Client: The target is the transcriptional regulatory protein PcoR from Gammaproteobacteria: MQRILIVEDEQKTGRYLQQGLVEEGYQADLFNNGRDGLGAASKGQYDLIILDVMLPFLDGWQIISALRESGHEEPVLFLTAKDNVRDKVKGLELGADDYLIKPFDFTELVARVRTYCAGHARRPQQSAPSPI

The starting minibinder is: SEEEEEEELSEEEMEELLEEAYNFFSEYLRELVEDDGVDIDDVMDVLEDIYLEMRDIAKNSEGYEEFMERLNKLKVKYLVIMMKMENARNQ

Computed backbone of the complex, before any changes:
Amino acid sequence: MQRILIVEDEQKTGRYLQQGLVEEGYQADLFNNGRDGLGAASKGQYDLIILDVMLPFLDGWQIISALRESGHEEPVLFLTAKDNVRDKVKGLELGADDYLIKPFDFTELVARVRTYCAGHARRPQQSAPSPI
Amino acid sequence: SEEEEEEELSEEEMEELLEEAYNFFSEYLRELVEDDGVDIDDVMDVLEDIYLEMRDIAKNSEGYEEFMERLNKLKVKYLVIMMKMENARNQ
């Protein structure tokens, strides 16, 4: 019953992710461009968003920025071809929860999905902790 | 030598990126009018704001990094505005 949004412009990769997650018992909605993905994320309630960084025109960084500025706090798992410090710092500053480097093993993806869907699904509205 | 991976954009490439962005937003706003019933006058005001800001980016950005930073910020800014316009119709 947990819902996952997938935004991935490469059809083979997107179908692979969607079909695999459905077999694992998730509802997985796949969009092949950032605009439609952003629209779905803004209207639906997803337990996790899997978001390719490299999308034509509207990249993953821009999508998470728009979602966070609009008050959406769903966990985000980035898919990236780059393993460099600059991109990791940028993603953390924008509120990403984790990354996977392409190519990745599907079992590694599923492990992360289970972690973030379980955590998000059980978290009601949460205030920032008070510093002491 | 590889120090140069300086990502310079020609004026033609910058114009193509701006045109791509403008076309994206004009299509999005057209769909808001057609599919969500958003007031066309509000859409035309947003389009004019986008055009003027893009013109400023083209005219006043100093180099590739500033151009891309300003263009990317513009994209996020107007995506948020359009999401708000879309959601107001549902409220």
């Amino acid at each position: 019953m947990q819902r996952i949004l997938i935004v991935e412009d490469e059809q083979k990769t997107g179908r692979y992710l969607q079909q695999g997650l459905v077999e694992e018992g998730y509802q997985a909605d796949l969009f092949n461009n950032g605009r439609d993905g952003l629209g779905a994320a803004s209207k639906g309630q997803y337990d996790l968003i899997i978001l390719d960084v490299m999308l034509p025109f509207l990249d993953g960084w821009q999508i998470i920025s728009a979602l966070r500025e609009s008050g959406h706090e769903e966990p985000v798992l980035f898919l990236t071809a780059k393993d460099n410090v600059r991109d990791k710092v940028k993603g953390l500053e924008l509120g990403a929860d984790d990354y996977l480097i392409k190519p990745f093993d599907f079992t590694e993806l599923v492990a992360r999905v289970r972690t973030y869907c379980a955590g998000h699904a059980r978290r009601p509205q949460q205030s920032a902790p008070s510093p002491i | 030598s590889e120090e140069e991976e300086e990502e310079e954009l020609s004026e033609e490439e910058m114009e193509e990126l701006l045109e791509e962005a403008y076309n994206f937003f004009s299509e999005y706003l057209r769909e808001l009018v057609e599919d969500d019933g958003v007031d066309i006058d509000d859409v035309m005001d947003v389009l004019e704001d986008i055009y003027l800001e893009m013109r400023d980016i083209a005219k006043n950005s100093e180099g590739y990094e500033e151009f891309m930073e300003r263009l990317n910020k513009l994209k996020v800014k107007y995506l948020v505005i359009m999401m708000k316009m879309e959601n107001a119709r549902n409220q």

Consultant: All structures and binding changes here are computed, not measured, and reflect how a structure prediction rates each variant's interface.

Client: What does Phe24→Gln/Glu31→Ile/Glu86→Lys do to the binder?

Consultant: It is predicted to impair binding severely, leaving no reliable pose. In the starting design, Phe24 rests against the target's Arg35, Phe57 and Leu58, while Glu31 and Glu86 form salt bridges with its Arg35 and Lys43. Losing the aromatic ring or either negative charge could be responsible.

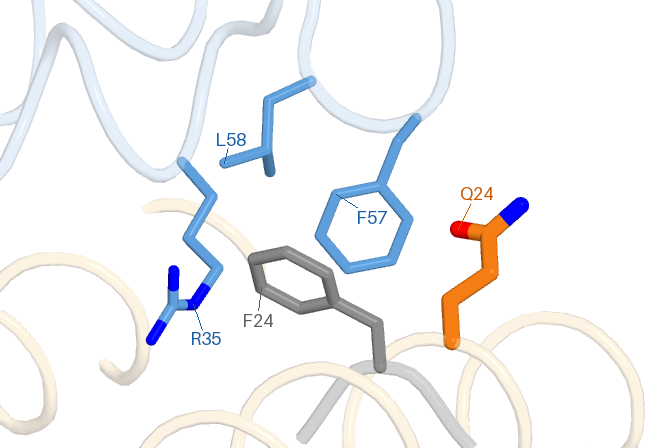
Phe24→Gln beside target Arg35, Phe57 and Leu58, with the old side chain gray, the new one orange and target residues blue. Each close-up shows one of several predicted models, with close polar atoms joined by dashes; the discussion ignores those that don't recur across predictions.

Client: And Glu31→Ile alone?

Consultant: That is predicted to be deleterious, and the pose is uncertain. Isoleucine cannot pair with the positive charge of target Arg35, which suggests that this salt bridge matters. We keep the starting sequence as the working design.

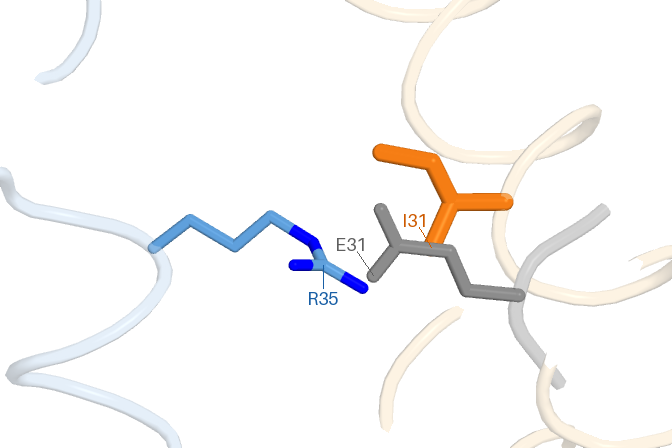
Glu31→Ile beside target Arg35.

Client: What about Tyr28→Trp/Asn87→Lys?

Consultant: The modelled interaction gets stronger, and both substitutions enter the working design. Like the tyrosine, Trp28 lies against target Arg35, perhaps offering it a broader aromatic face. Lys87 grazes target Ser42, where asparagine had no lasting contact. The binder's Asn90 also gains packing with target Lys43, while its Lys75 loses packing with target Gln62. Either substitution could account for the gain.

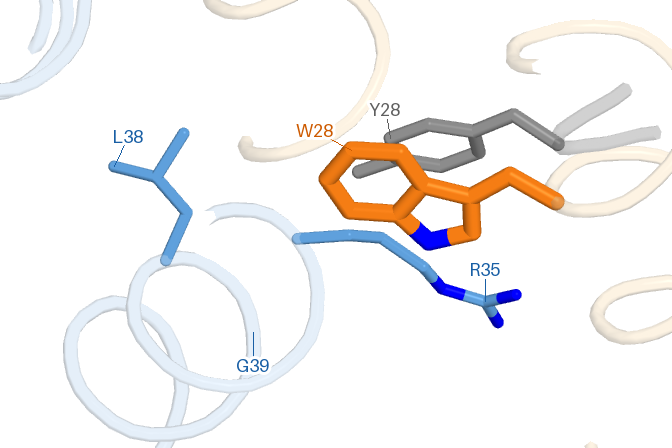
Tyr28→Trp near target Arg35, Leu38 and Gly39.

Client: How does Trp28→Glu/Leu79→Asn/Met83→Tyr fare?

Consultant: It comes out far behind in the prediction, without a dependable pose. Besides removing the ring next to target Arg35, it alters a largely nonpolar patch on the binder's third helix: Leu79 meets target Leu38, Leu58, Gln62 and Ala66, and Met83 meets Leu38, Ser42, Ala66 and Ser70. Polar asparagine and bulky tyrosine may fit poorly there.

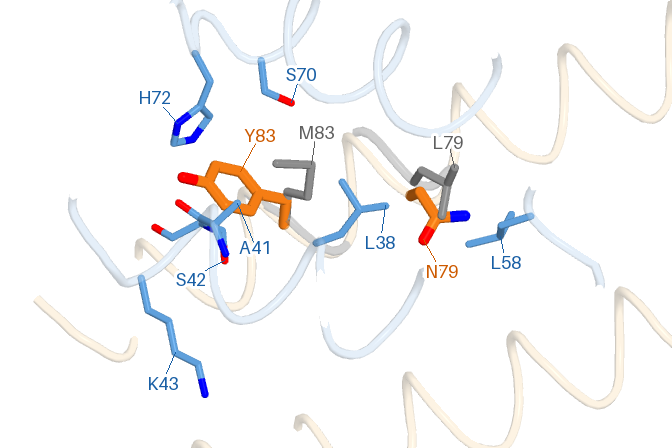
Met83→Tyr/Leu79→Asn overlaid on the earlier pose, near target Leu38, Ser42, Leu58 and Ser70.

Client: What happens with Val80→Thr?

Consultant: This is predicted to diminish binding. Valine sits against target Ala66, whereas threonine only brushes Ala66, Glu69 and Ser70, and binder Asn90 loses its contact with target Lys43. The side chains have similar shapes, so replacing a methyl with a hydroxyl probably spoils a hydrophobic contact.

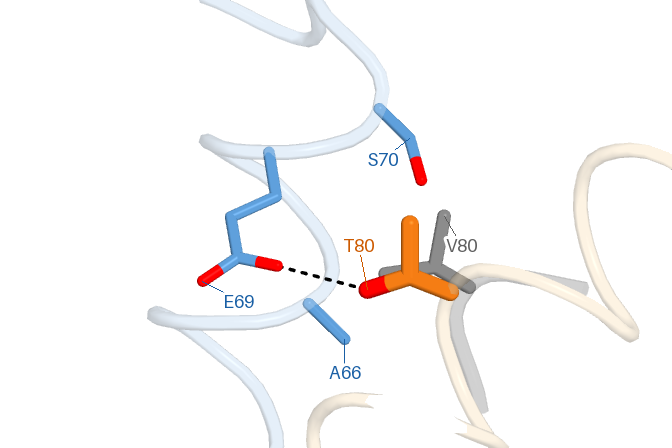
Val80→Thr near target Ala66, Glu69 and Ser70.

Client: And Glu86→Ile?

Consultant: It is predicted to boost binding greatly, and joins the working design. Glu86 begins with a salt bridge, but by this round it only skims target Gly39, Ser42 and Lys43. Isoleucine settles against Ser42 and Lys43. Lysine has a long hydrocarbon stem, so nonpolar packing may serve better here than a loosely placed opposite charge.

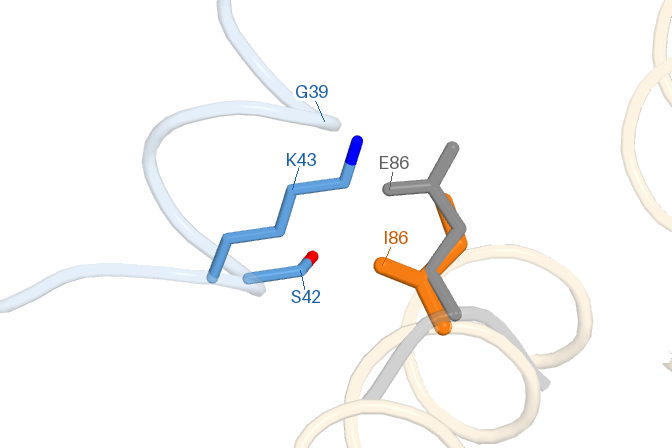
Glu86→Ile near target Gly39, Ser42 and Lys43.

Client: What of Ala21→Ile/Met83→Leu/Lys87→Phe?

Consultant: The modelled interaction gets much weaker. Ile21 keeps alanine's contact with target Phe57. Leu83 retains target Leu38 and Ala66 and gains Ser42, but loses methionine's reach to Leu67 and Ser70. Phe87 still grazes target Ser42 but no longer His72. The shorter reach at 83 is one plausible cause, though this round cannot separate the substitutions.

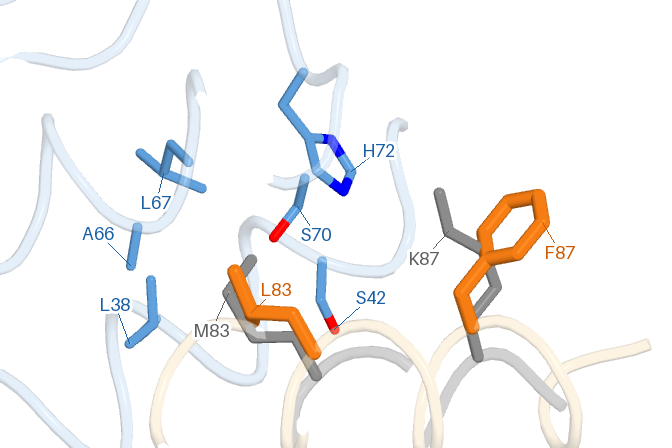
Met83→Leu/Lys87→Phe near target Leu38, Ser42, Ala66, Leu67, Ser70 and His72.

Client: How about Leu79→Ala?

Consultant: It is predicted to be neutral, so Leu79 stays. Alanine makes only faint contact with target Leu38, Leu58 and Ala66, where leucine packs. However, binder Trp28, Val76 and Lys87 gain packing against target Leu38, Ala66 and Ser42, respectively, which may compensate.

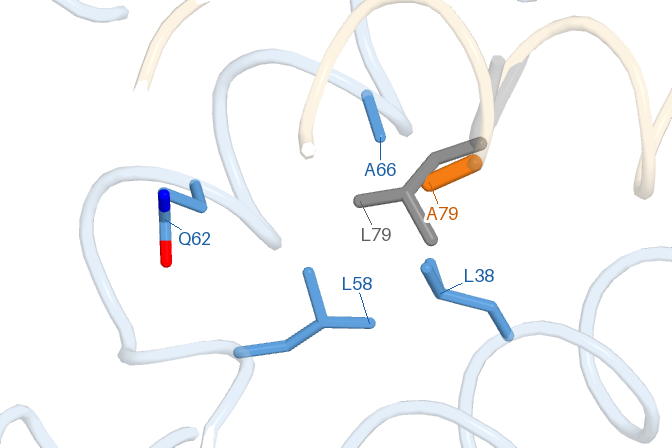
Leu79→Ala near target Leu38, Leu58, Gln62 and Ala66.

Client: What does Glu31→Asp/Asp36→Glu/Ile50→Leu give?

Consultant: This set is predicted to improve binding and is carried forward whole. The shorter Asp31 preserves the salt bridge with target Arg35 and adds packing against it. Binder position 36 still just brushes target Lys43, position 50 stays off the interface, and Leu79 gains contact with target Gln62. A snugger fit at Arg35 is a reasonable explanation, but Asp31 is not tested alone.

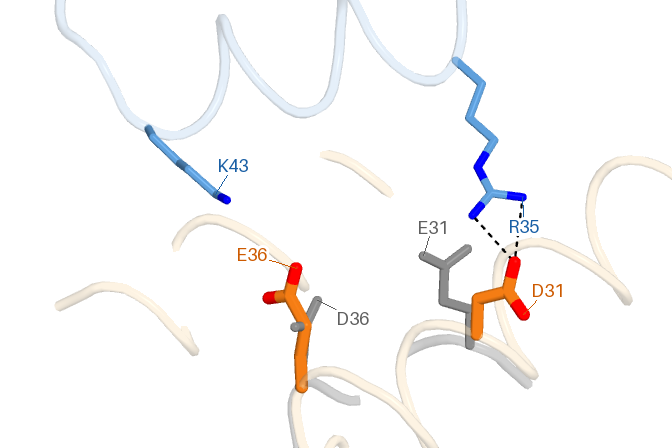
Glu31→Asp/Asp36→Glu near target Arg35 and Lys43.

Client: And Glu3→Thr/Glu36→Ile?

Consultant: Predicted binding is essentially unchanged, and neither is kept. Binder position 3 lies in a loop with no lasting target contact. Ile36 gives up a glancing contact with target Lys43 that apparently contributes little.

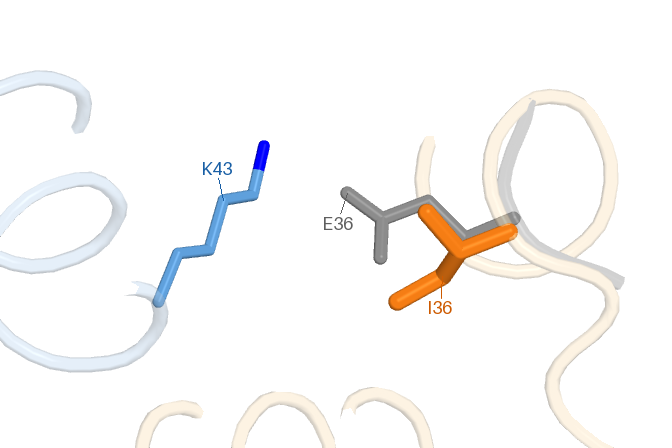
Glu36→Ile near target Lys43.

Client: What about Glu53→Asp/Glu62→Lys/Glu66→Asp?

Consultant: The prediction is about level, so the working design stands. None of these binder positions engages the target before or after, which probably explains why even a charge reversal is tolerated.

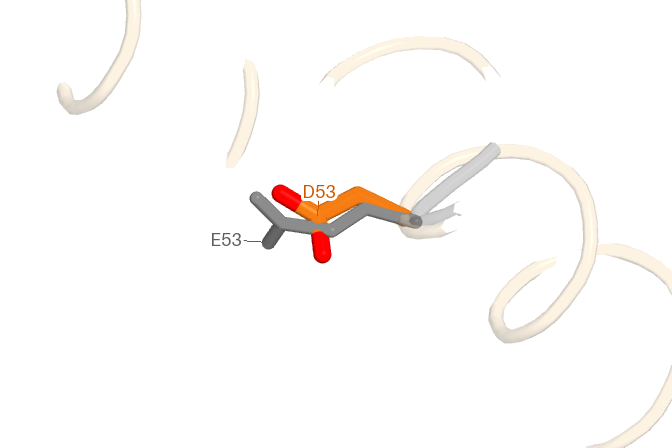
Glu53→Asp, with no target residue near enough to show.

Client: How does Trp28→Val/Asp31→Glu/Met83→His do?

Consultant: It is predicted to be strongly deleterious, with no trustworthy pose. Glu31 pairs with target Arg35 in earlier designs, so suspicion falls more on the other substitutions. Valine removes the ring beside that arginine, and histidine puts a rigid, polar ring where flexible methionine fits among target Leu38, Ala66, Leu67 and Ser70.

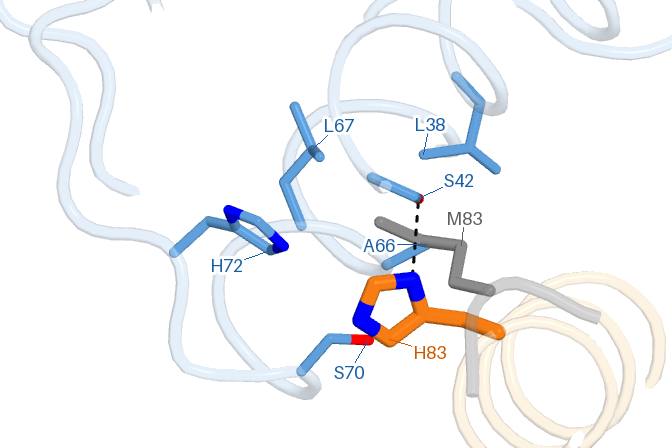
Met83→His near target Leu38, Ala66, Leu67 and Ser70.

Client: And Glu20→Leu/Phe24→Met?

Consultant: Modelled binding weakens sharply, and the binder's placement becomes uncertain. In the working design, both positions on the first helix lean on target Phe57, with Phe24 also reaching Arg35 and Leu58. Methionine is hydrophobic but may be a poor replacement for a flat ring, although Leu20 could also be at fault.

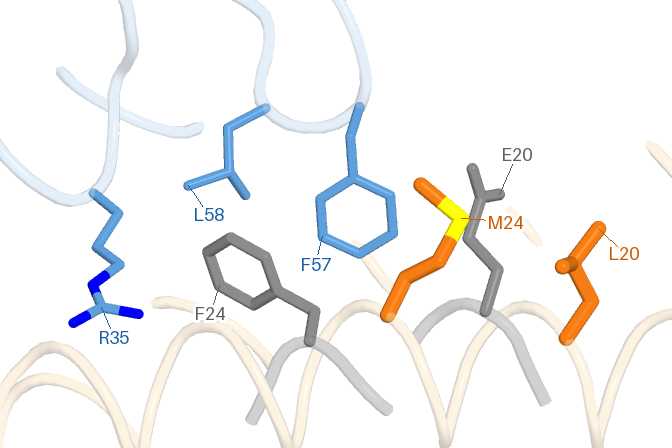
Phe24→Met/Glu20→Leu overlaid on the earlier pose, near target Arg35, Phe57 and Leu58.

Client: What about Glu20→Leu/Phe24→Leu/Ile86→Leu?

Consultant: That comes out far behind in the prediction, again lacking a reliable pose. It shares Leu20 and the loss of the Phe24 ring with the previous round, so those effects remain entangled. It also reshapes the side chain facing target Ser42 and Lys43, at an unknown cost.

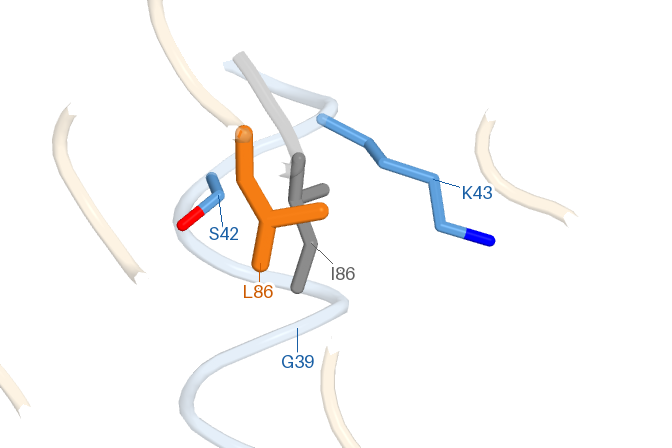
Ile86→Leu near target Gly39, Ser42 and Lys43.

Client: What does Ala21→Tyr do?

Consultant: It is predicted to impair binding greatly. Alanine tucks against target Phe57, but tyrosine finds no lasting contact. Binder Glu20 loses Phe57, Phe24 loses target Arg35 and Leu58, and binder Phe25 meets Phe57 instead. The large ring probably does not fit and displaces the helix.

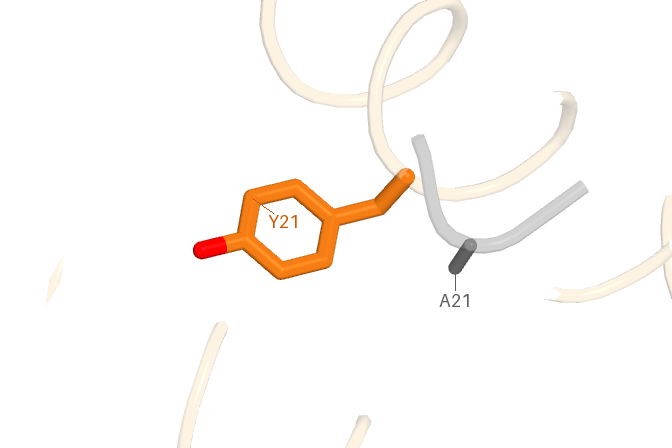
Ala21→Tyr with the old binder overlaid on the new pose, and no target residue near enough to show.

Client: And Glu3→Lys/Ala21→Val/Val80→Glu?

Consultant: These are predicted to diminish binding. Lys3 stays clear of the target, and Val21 maintains contact with target Phe57. Glu80 trades valine's packing on target Ala66 for contact with Glu69, bringing negative charges together. Repulsion is a likely contributor, though extra bulk at 21 may matter too.

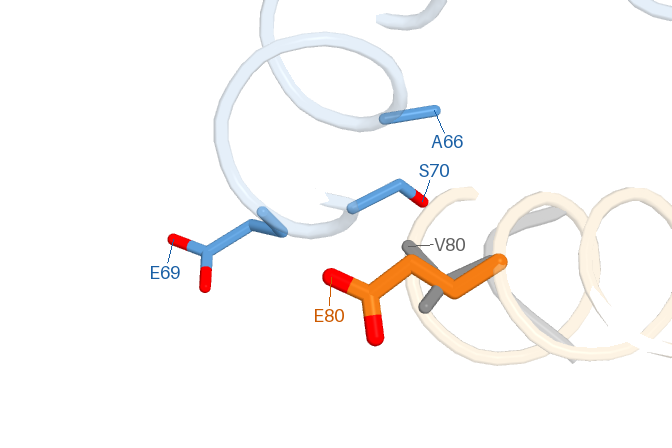
Val80→Glu near target Ala66, Glu69 and Ser70.

Client: Which design is best overall?

Consultant: The working design carrying Tyr28→Trp/Glu31→Asp/Asp36→Glu/Ile50→Leu/Glu86→Ile/Asn87→Lys comes out far ahead of the start in the prediction, with a confidently modelled interface. Its sequence is: SEEEEEEELSEEEMEELLEEAYNFFSEWLRDLVEDEGVDIDDVMDVLEDLYLEMRDIAKNSEGYEEFMERLNKLKVKYLVIMMKMIKARNQ

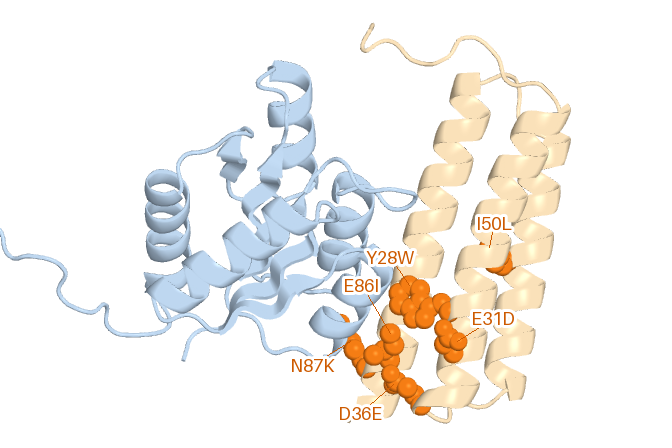
The final complex, with the target pale blue, the binder pale orange and side chains that differ from the start as orange spheres.

Client: So what does this target want from a binder?

Consultant: On the binder's first helix, the predictions favor a small residue at 21 against target Phe57 and an acid at 31 to pair with target Arg35. They also appear to favor aromatic rings at 24 and 28 beside that arginine, though those positions only change alongside others.

On the third helix, they favor nonpolar valine at 80 against target Ala66, isoleucine at 86 against Ser42 and Lys43, and probably methionine at 83 among Leu38, Ala66, Leu67 and Ser70. Position 79 accepts leucine or alanine. Binder Asn72, Lys75 and Lys87 supply modelled hydrogen bonds to target Gln62, the Phe57 backbone and His72, respectively, although their individual worth is untested.

The predictions argue against a bulky ring at 21, removing the charge at 31, and a polar side chain at 80, including an acid close to target Glu69.